User: The target is an actinomycete protein containing a core-binding (CB) domain, and the binder is a nanobody.
Target: MTYLATILQSFFTDYVHTQRSLSANTIASYRDTWRIFIKHLTTLNRVCADELRLDHLDRATVTGFLAYLRDVRANTAATRNHRLTAIRSLLAYALPDHPEYAETIRQILSIRPSKTATPTLAYLSEEGTDAGLGDI
Starting nanobody: QVQLVESGGGLVQAGGTLKLSCAASGSISRFVLVAWYRQAPGKQRELVASIDYLDDTNYADSVKGRFTISKDNAENTLYLRMNSLKPEDTAVYYCKATLILGNVKYDYWGQGTQVTVSS

Predicted complex (target, then binder):
Amino acid sequence: MTYLATILQSFFTDYVHTQRSLSANTIASYRDTWRIFIKHLTTLNRVCADELRLDHLDRATVTGFLAYLRDVRANTAATRNHRLTAIRSLLAYALPDHPEYAETIRQILSIRPSKTATPTLAYLSEEGTDAGLGDI
Amino acid sequence: QVQLVESGGGLVQAGGTLKLSCAASGSISRFVLVAWYRQAPGKQRELVASIDYLDDTNYADSVKGRFTISKDNAENTLYLRMNSLKPEDTAVYYCKATLILGNVKYDYWGQGTQVTVSS
């Protein structure tokens, strides 16, 4: 049995040190996302944050979080996609050490990003389109 | 079933202070957002202040600096402290709580409490 807090601590310690291409802003955004998402999980499961485990996560829990971001935080699709990436990044980090959760992680990783709105009267930028696909 | 009961409204002179309470019939920590709305005669209901489960707050521009939203998870109660009240603050004040289950948002409303600010 492995608690989510242990995984989060190692992710932010190791991820910061081993993924040195990430900006300070990206790391801060990942922390902010996980802080919000932990509150979502504790609300749903009626447990303290230090009692959360990976089996408290599933596809429905993550889609409910994305709905909170849309309907309560009024986050844009781009912001919601960035926050989904933060969740996916931790789960990808955790997967090699937690194969017992592989099916749950796979189901969460299958969540498609929301389409971003691009107001164009003439044409779209090719870089914007490619960047959206690279995070899948 | 969620029930919300507002209290603390009344008549107050301009410049005065009131504190509204909203008691929830269950754990207030279940809600992703709790908020105060108001509806003045002949106007649409408008957001006054909100606080989410991470204590992130939002205020209408007309009340910033005068009103403070807070919650007490142990008492299952949402509060609105209203300072420097103006006649324009006269309205029925409603408590709202938002629950998200899966991909679905549920809103629950109280019955309201009257606030009247005399000039």
Where does it sit?

Advisor: On a mostly helical patch spanning the target's Ile36 to Leu44 and Ala60 to Arg73, plus the loop residue Arg46. Nanobody numbering is sequential, and the parent is the best design so far. All structures and binding outcomes here are computed, not measured.

User: Does S29Y+R30W+L101M make the nanobody a weaker binder?

Advisor: Yes, it is predicted to be weaker. Binder Ser29 and Leu101 only graze the target's Thr43 and Leu44, while binder Arg30 lies near the like-charged target Arg46. The mutant has no reliable pose. Aromatic rings may crowd CDR1, but no edit is isolated.

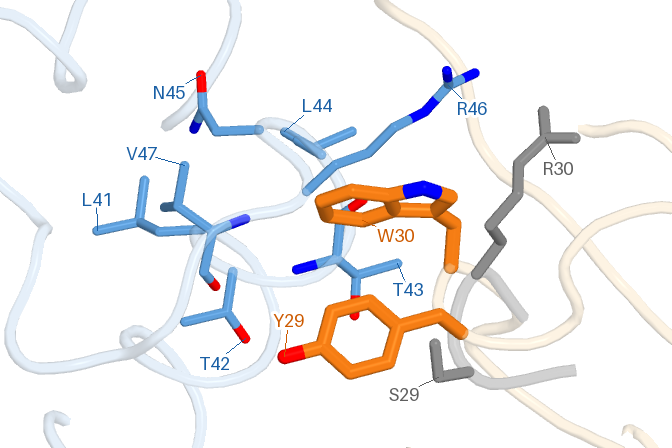
R30W and S29Y on the parent's pose near target Thr43, Leu44 and Arg46, with old side chains gray, new ones orange and target residues blue. Only one of the repeated predictions is pictured each time, with dashes for its possible hydrogen bonds; the discussion ignores those that don't recur across predictions.

User: Is R30A+Y53A+L54D+D56F worse at binding than the parent?

Advisor: Yes, worse in the prediction, with no dependable pose. Binder Tyr53 hydrogen-bonds to the target's Ile36 backbone and rests against Lys39, His40 and Tyr68, while binder Leu54 covers Ile36 and Lys39. Alanine and aspartate probably sacrifice that CDR2 packing.

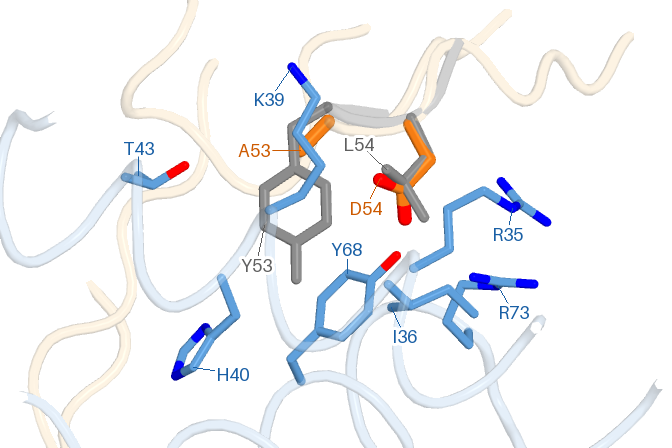
L54D and Y53A on the parent's pose, beside target Ile36, Lys39, His40 and Tyr68.

User: Is Y53H+L54I+T98I+N103D an upgrade?

Advisor: Yes, a predicted upgrade, and the new parent. Binder His53 trades the Ile36 backbone bond for one to target His40, and packs against His40, Thr43 and Tyr68. A smaller, polar ring may fit better here. Binder Ile54 keeps target Lys39 but leaves Ile36, and binder Ile98 and Asp103 touch little. The credit can't be divided.

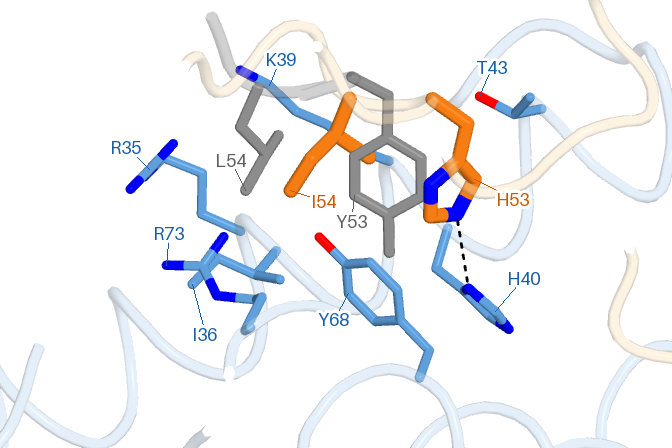
Y53H and L54I with target Lys39, His40, Thr43 and Tyr68.

User: Would S27L be preferred over the parent?

Advisor: Yes, it is expected to bind better and carries forward. Binder Ser27 hardly reaches target Arg46, whereas leucine lies against it, plausibly using arginine's hydrocarbon stretch. Binder His53 also picks up target Leu44.

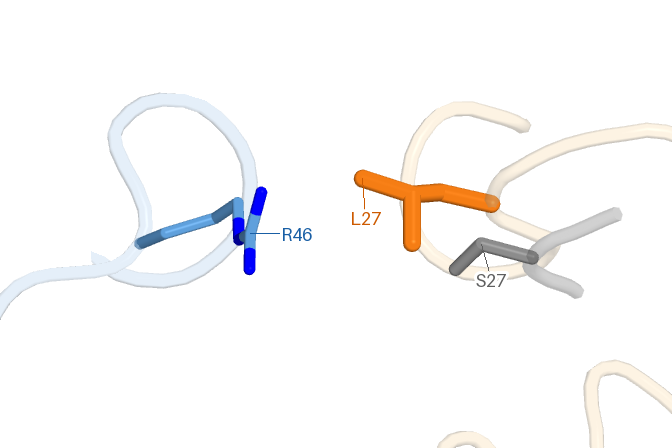
S27L beside target Arg46.

User: True or false: I54A+K105R costs some binding.

Advisor: True, the predicted loss is large, so the parent stays. Binder Ala54 still meets target Lys39, and binder Arg105 adds a salt bridge to its contact with target Asp71. But the pose shifts: binder His53 loses target Leu44, and binder Arg30 presses against the target's positive Arg46. Shrinking residue 54 may unseat CDR2.

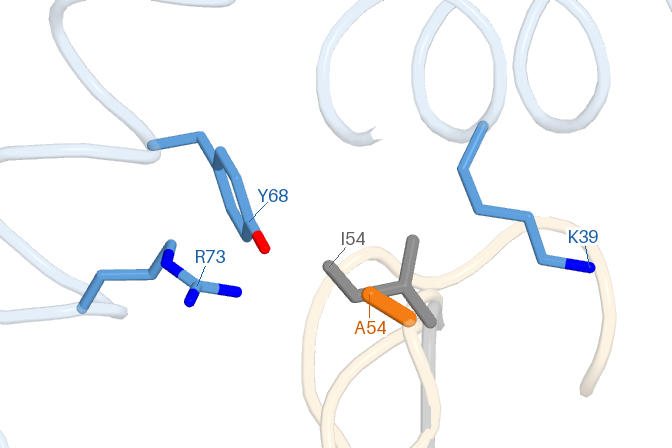
I54A near target Lys39, Tyr68 and Arg73, with the parent laid onto the new pose.

User: Does S29R+D103K weaken binding?

Advisor: Yes, greatly, according to the model. Binder Arg29 gains a hydrogen bond to the target's Thr43 backbone but sits against Arg46, which binder Leu27 no longer covers. Binder Lys103 keeps the contact with target Thr63 but nears Arg59. Both edits bring positive charges together, so repulsion is a likely cause.

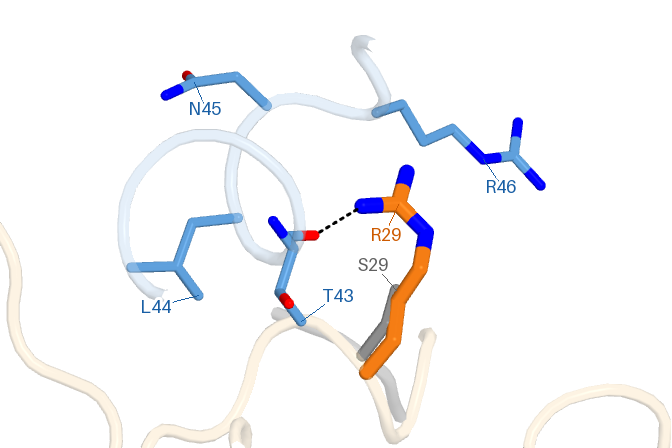
S29R beside target Thr43 and Arg46.

User: Is R30D+D52E worse than the parent?

Advisor: No, it is predicted to be better and takes over. Binder residue 30 goes from brushing target Leu44 to a salt bridge with Arg46, though binder Leu27 loses its packing there. Binder Glu52 keeps aspartate's hydrogen bond to target Tyr68 and, being longer, reaches Val72 and forms a salt bridge with Arg73. Either charge pair could be helping.

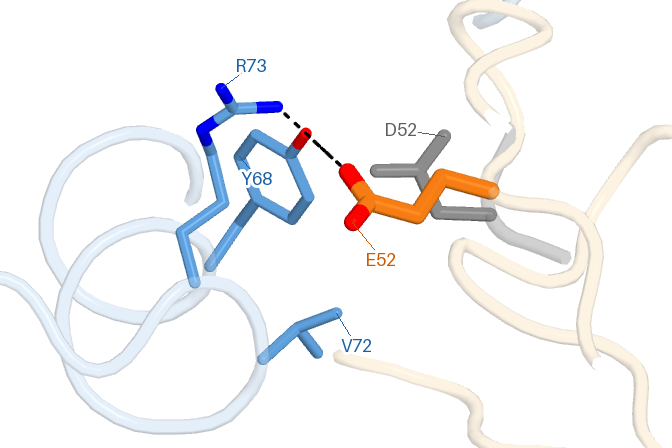
D52E with target Tyr68, Val72 and Arg73.

User: Is V32F+L33Y+D103T an upgrade?

Advisor: No, a steep predicted downgrade, without a trustworthy pose. In the parent, binder Val32 and Leu33 nestle against target Tyr68 and Val72, and binder Asp103 contacts target Thr63 and Arg70. Two adjacent rings may be too bulky, though the threonine could also matter.

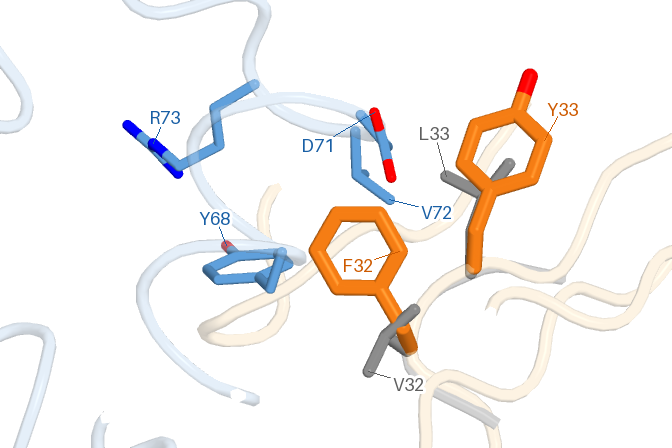
V32F and L33Y on the parent's pose, near target Tyr68 and Val72.

User: Would S29T+D30S+K105R be preferred?

Advisor: Yes, it binds better in the model and becomes the parent. Hydrogen bonds from binder Thr29 and Ser30 replace the salt bridge to target Arg46, so small hydroxyl side chains seem to suit it. Binder Arg105 rests on target Asp71, as lysine does, and binder Gly102 regains a backbone bond to target Gly64. K105R is tolerated here, casting suspicion on I54A in the earlier pair.

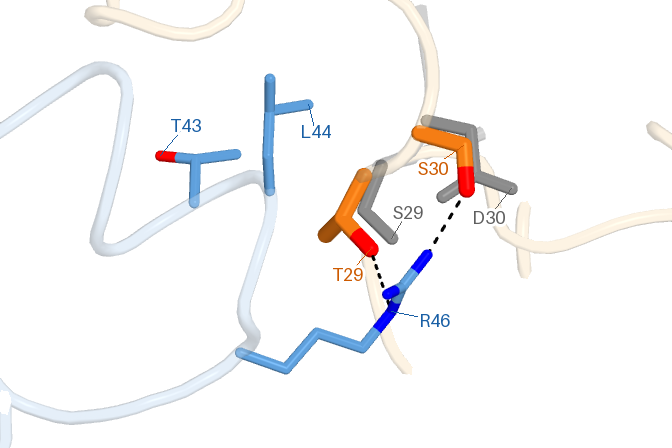
S29T and D30S near target Thr43, Leu44 and Arg46.

User: True or false: V32I+I98L loses binding.

Advisor: True, a heavy loss is predicted, and the pose is uncertain. Binder Val32 sits against target Tyr68, while binder Ile98 only skims Val72. The contacts don't explain so large an effect, though both mutants enlarging residue 32 fare badly, suggesting tight space.

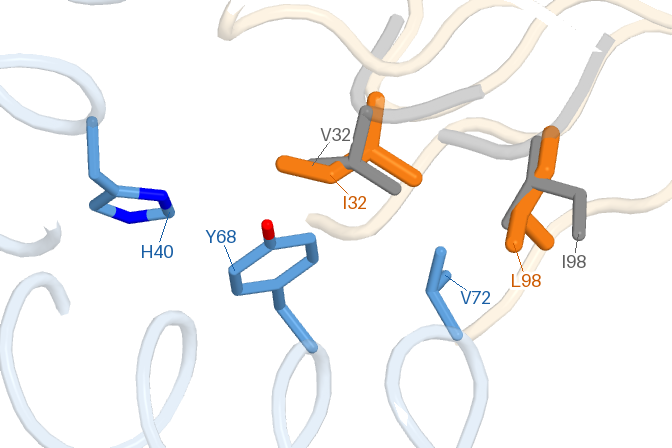
V32I and I98L near target His40, Tyr68 and Val72.

User: Does E52V make it a weaker binder?

Advisor: Yes, far weaker by prediction, with no convincing pose. Valine can supply neither binder Glu52's hydrogen bond to target Tyr68 nor its salt bridge to Arg73. This lone edit suggests that the carboxylate anchors CDR2.

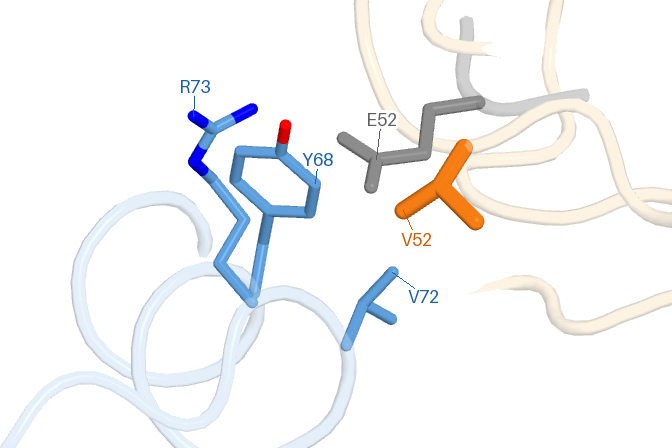
E52V on the parent's pose, with target Tyr68, Val72 and Arg73.

User: Is H53Y+I100W worse than the parent?

Advisor: Yes, it is computed to be much worse and finds no settled pose. Binder His53 hydrogen-bonds to target His40 and Thr43, and binder Ile100 lies along target Gly64, Ala67 and Tyr68. Tyrosine is accommodated in the starting design, so tryptophan's bulk is suspect, but histidine's lost bonds may count too.

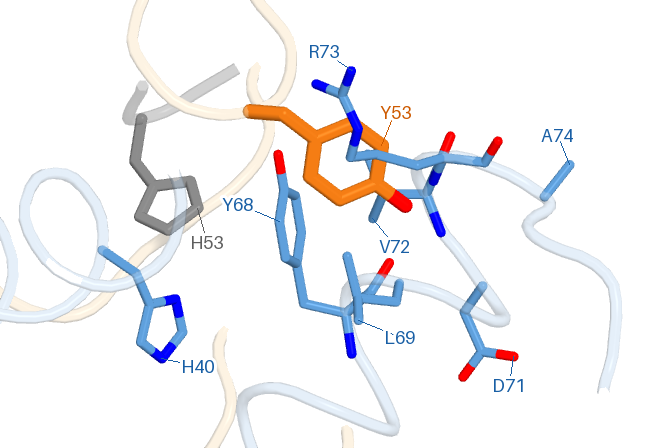
H53Y on the parent's pose, near target His40 and Tyr68.

User: Is I100M+R105N an upgrade?

Advisor: No, the model makes it a major downgrade and can't place it reliably. Flexible methionine may fit the target's Gly64, Ala67 and Tyr68 less snugly than binder Ile100, and asparagine removes the positive charge facing target Asp71. Either could be responsible.

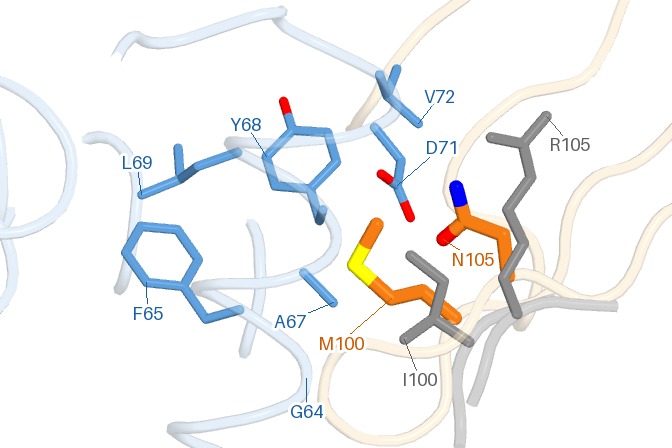
I100M and R105N on the parent's pose, near target Gly64, Ala67, Tyr68 and Asp71.

User: Would L33F+D56V be preferred?

Advisor: Yes, it is predicted to bind better and is kept. Binder Phe33 takes over leucine's contact with target Val72, perhaps covering it more fully, so a ring can fit there. Binder Val56 gives up aspartate's salt bridge to target Arg73, which binder Glu52 still serves, and binder Ile54 gains target His40. Neither edit is tested alone.

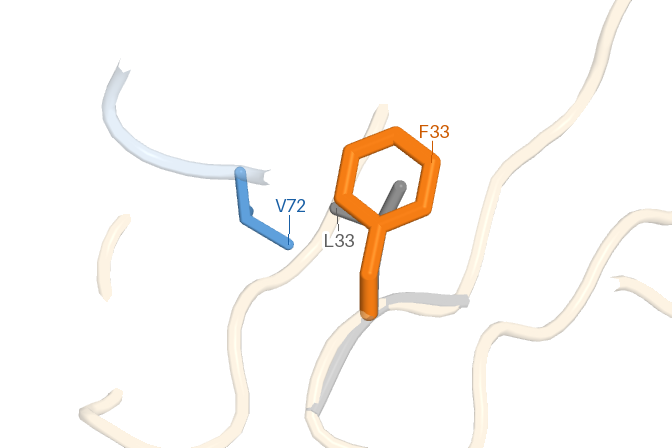
L33F beside target Val72.

User: True or false: I54L+I98L+D103Y+R105M costs binding.

Advisor: True, predicted binding drops sharply, leaving no credible pose. The mutant reshapes binder Ile54, which touches target Lys39, His40, Tyr68 and Arg73, and again removes the charge facing target Asp71. Binder Ile98 and Asp103 make little contact, yet can't be cleared, as all four change together.

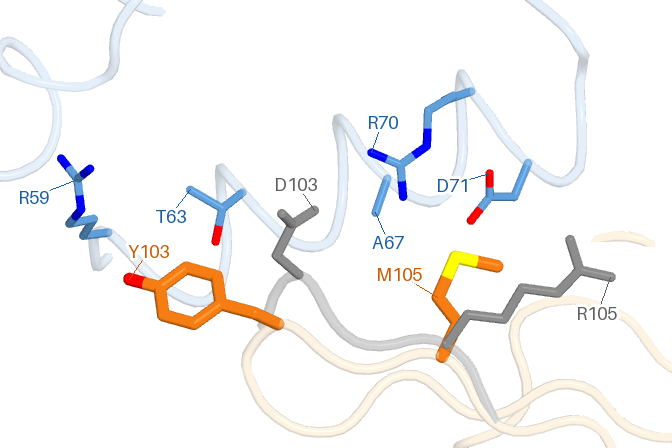
D103Y and R105M on the parent's pose, near target Thr63, Ala67, Arg70 and Asp71.

User: Which design is best overall?

Advisor: The parent that includes L33F+D56V, predicted to bind far better than the start, with a confidently modelled interface.
Final nanobody: QVQLVESGGGLVQAGGTLKLSCAASGLITSFVFVAWYRQAPGKQRELVASIEHIDVTNYADSVKGRFTISKDNAENTLYLRMNSLKPEDTAVYYCKAILILGDVRYDYWGQGTQVTVSS

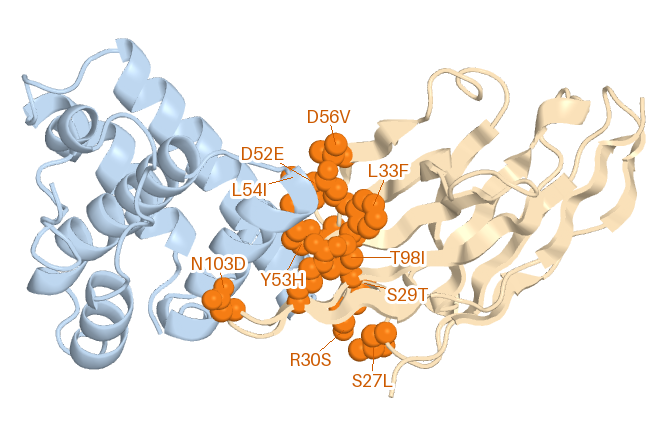
The final complex, with the target pale blue, the binder pale orange and side chains changed from the start as orange spheres.

User: What does this target want from a binder?

Advisor: The predictions favor close packing around the target's Tyr68 and Val72, from binder Val32, Ile100 and a hydrophobic residue 33 such as phenylalanine. In CDR2 they favor glutamate at 52 for target Tyr68 and Arg73, histidine at 53 for His40 and Thr43, and isoleucine at 54 against Lys39. Target Arg46 suits leucine at binder position 27 and small hydrogen-bonding residues at 29 and 30, while target Asp71 suits a positive residue at 105.

They disfavor losing the carboxylate at binder position 52. Less certainly, since those edits come in groups, they disfavor positive charge near target Arg46 or Arg59, and, in the binder, enlarging 32, shrinking 54, replacing Ile100 or neutralizing 105.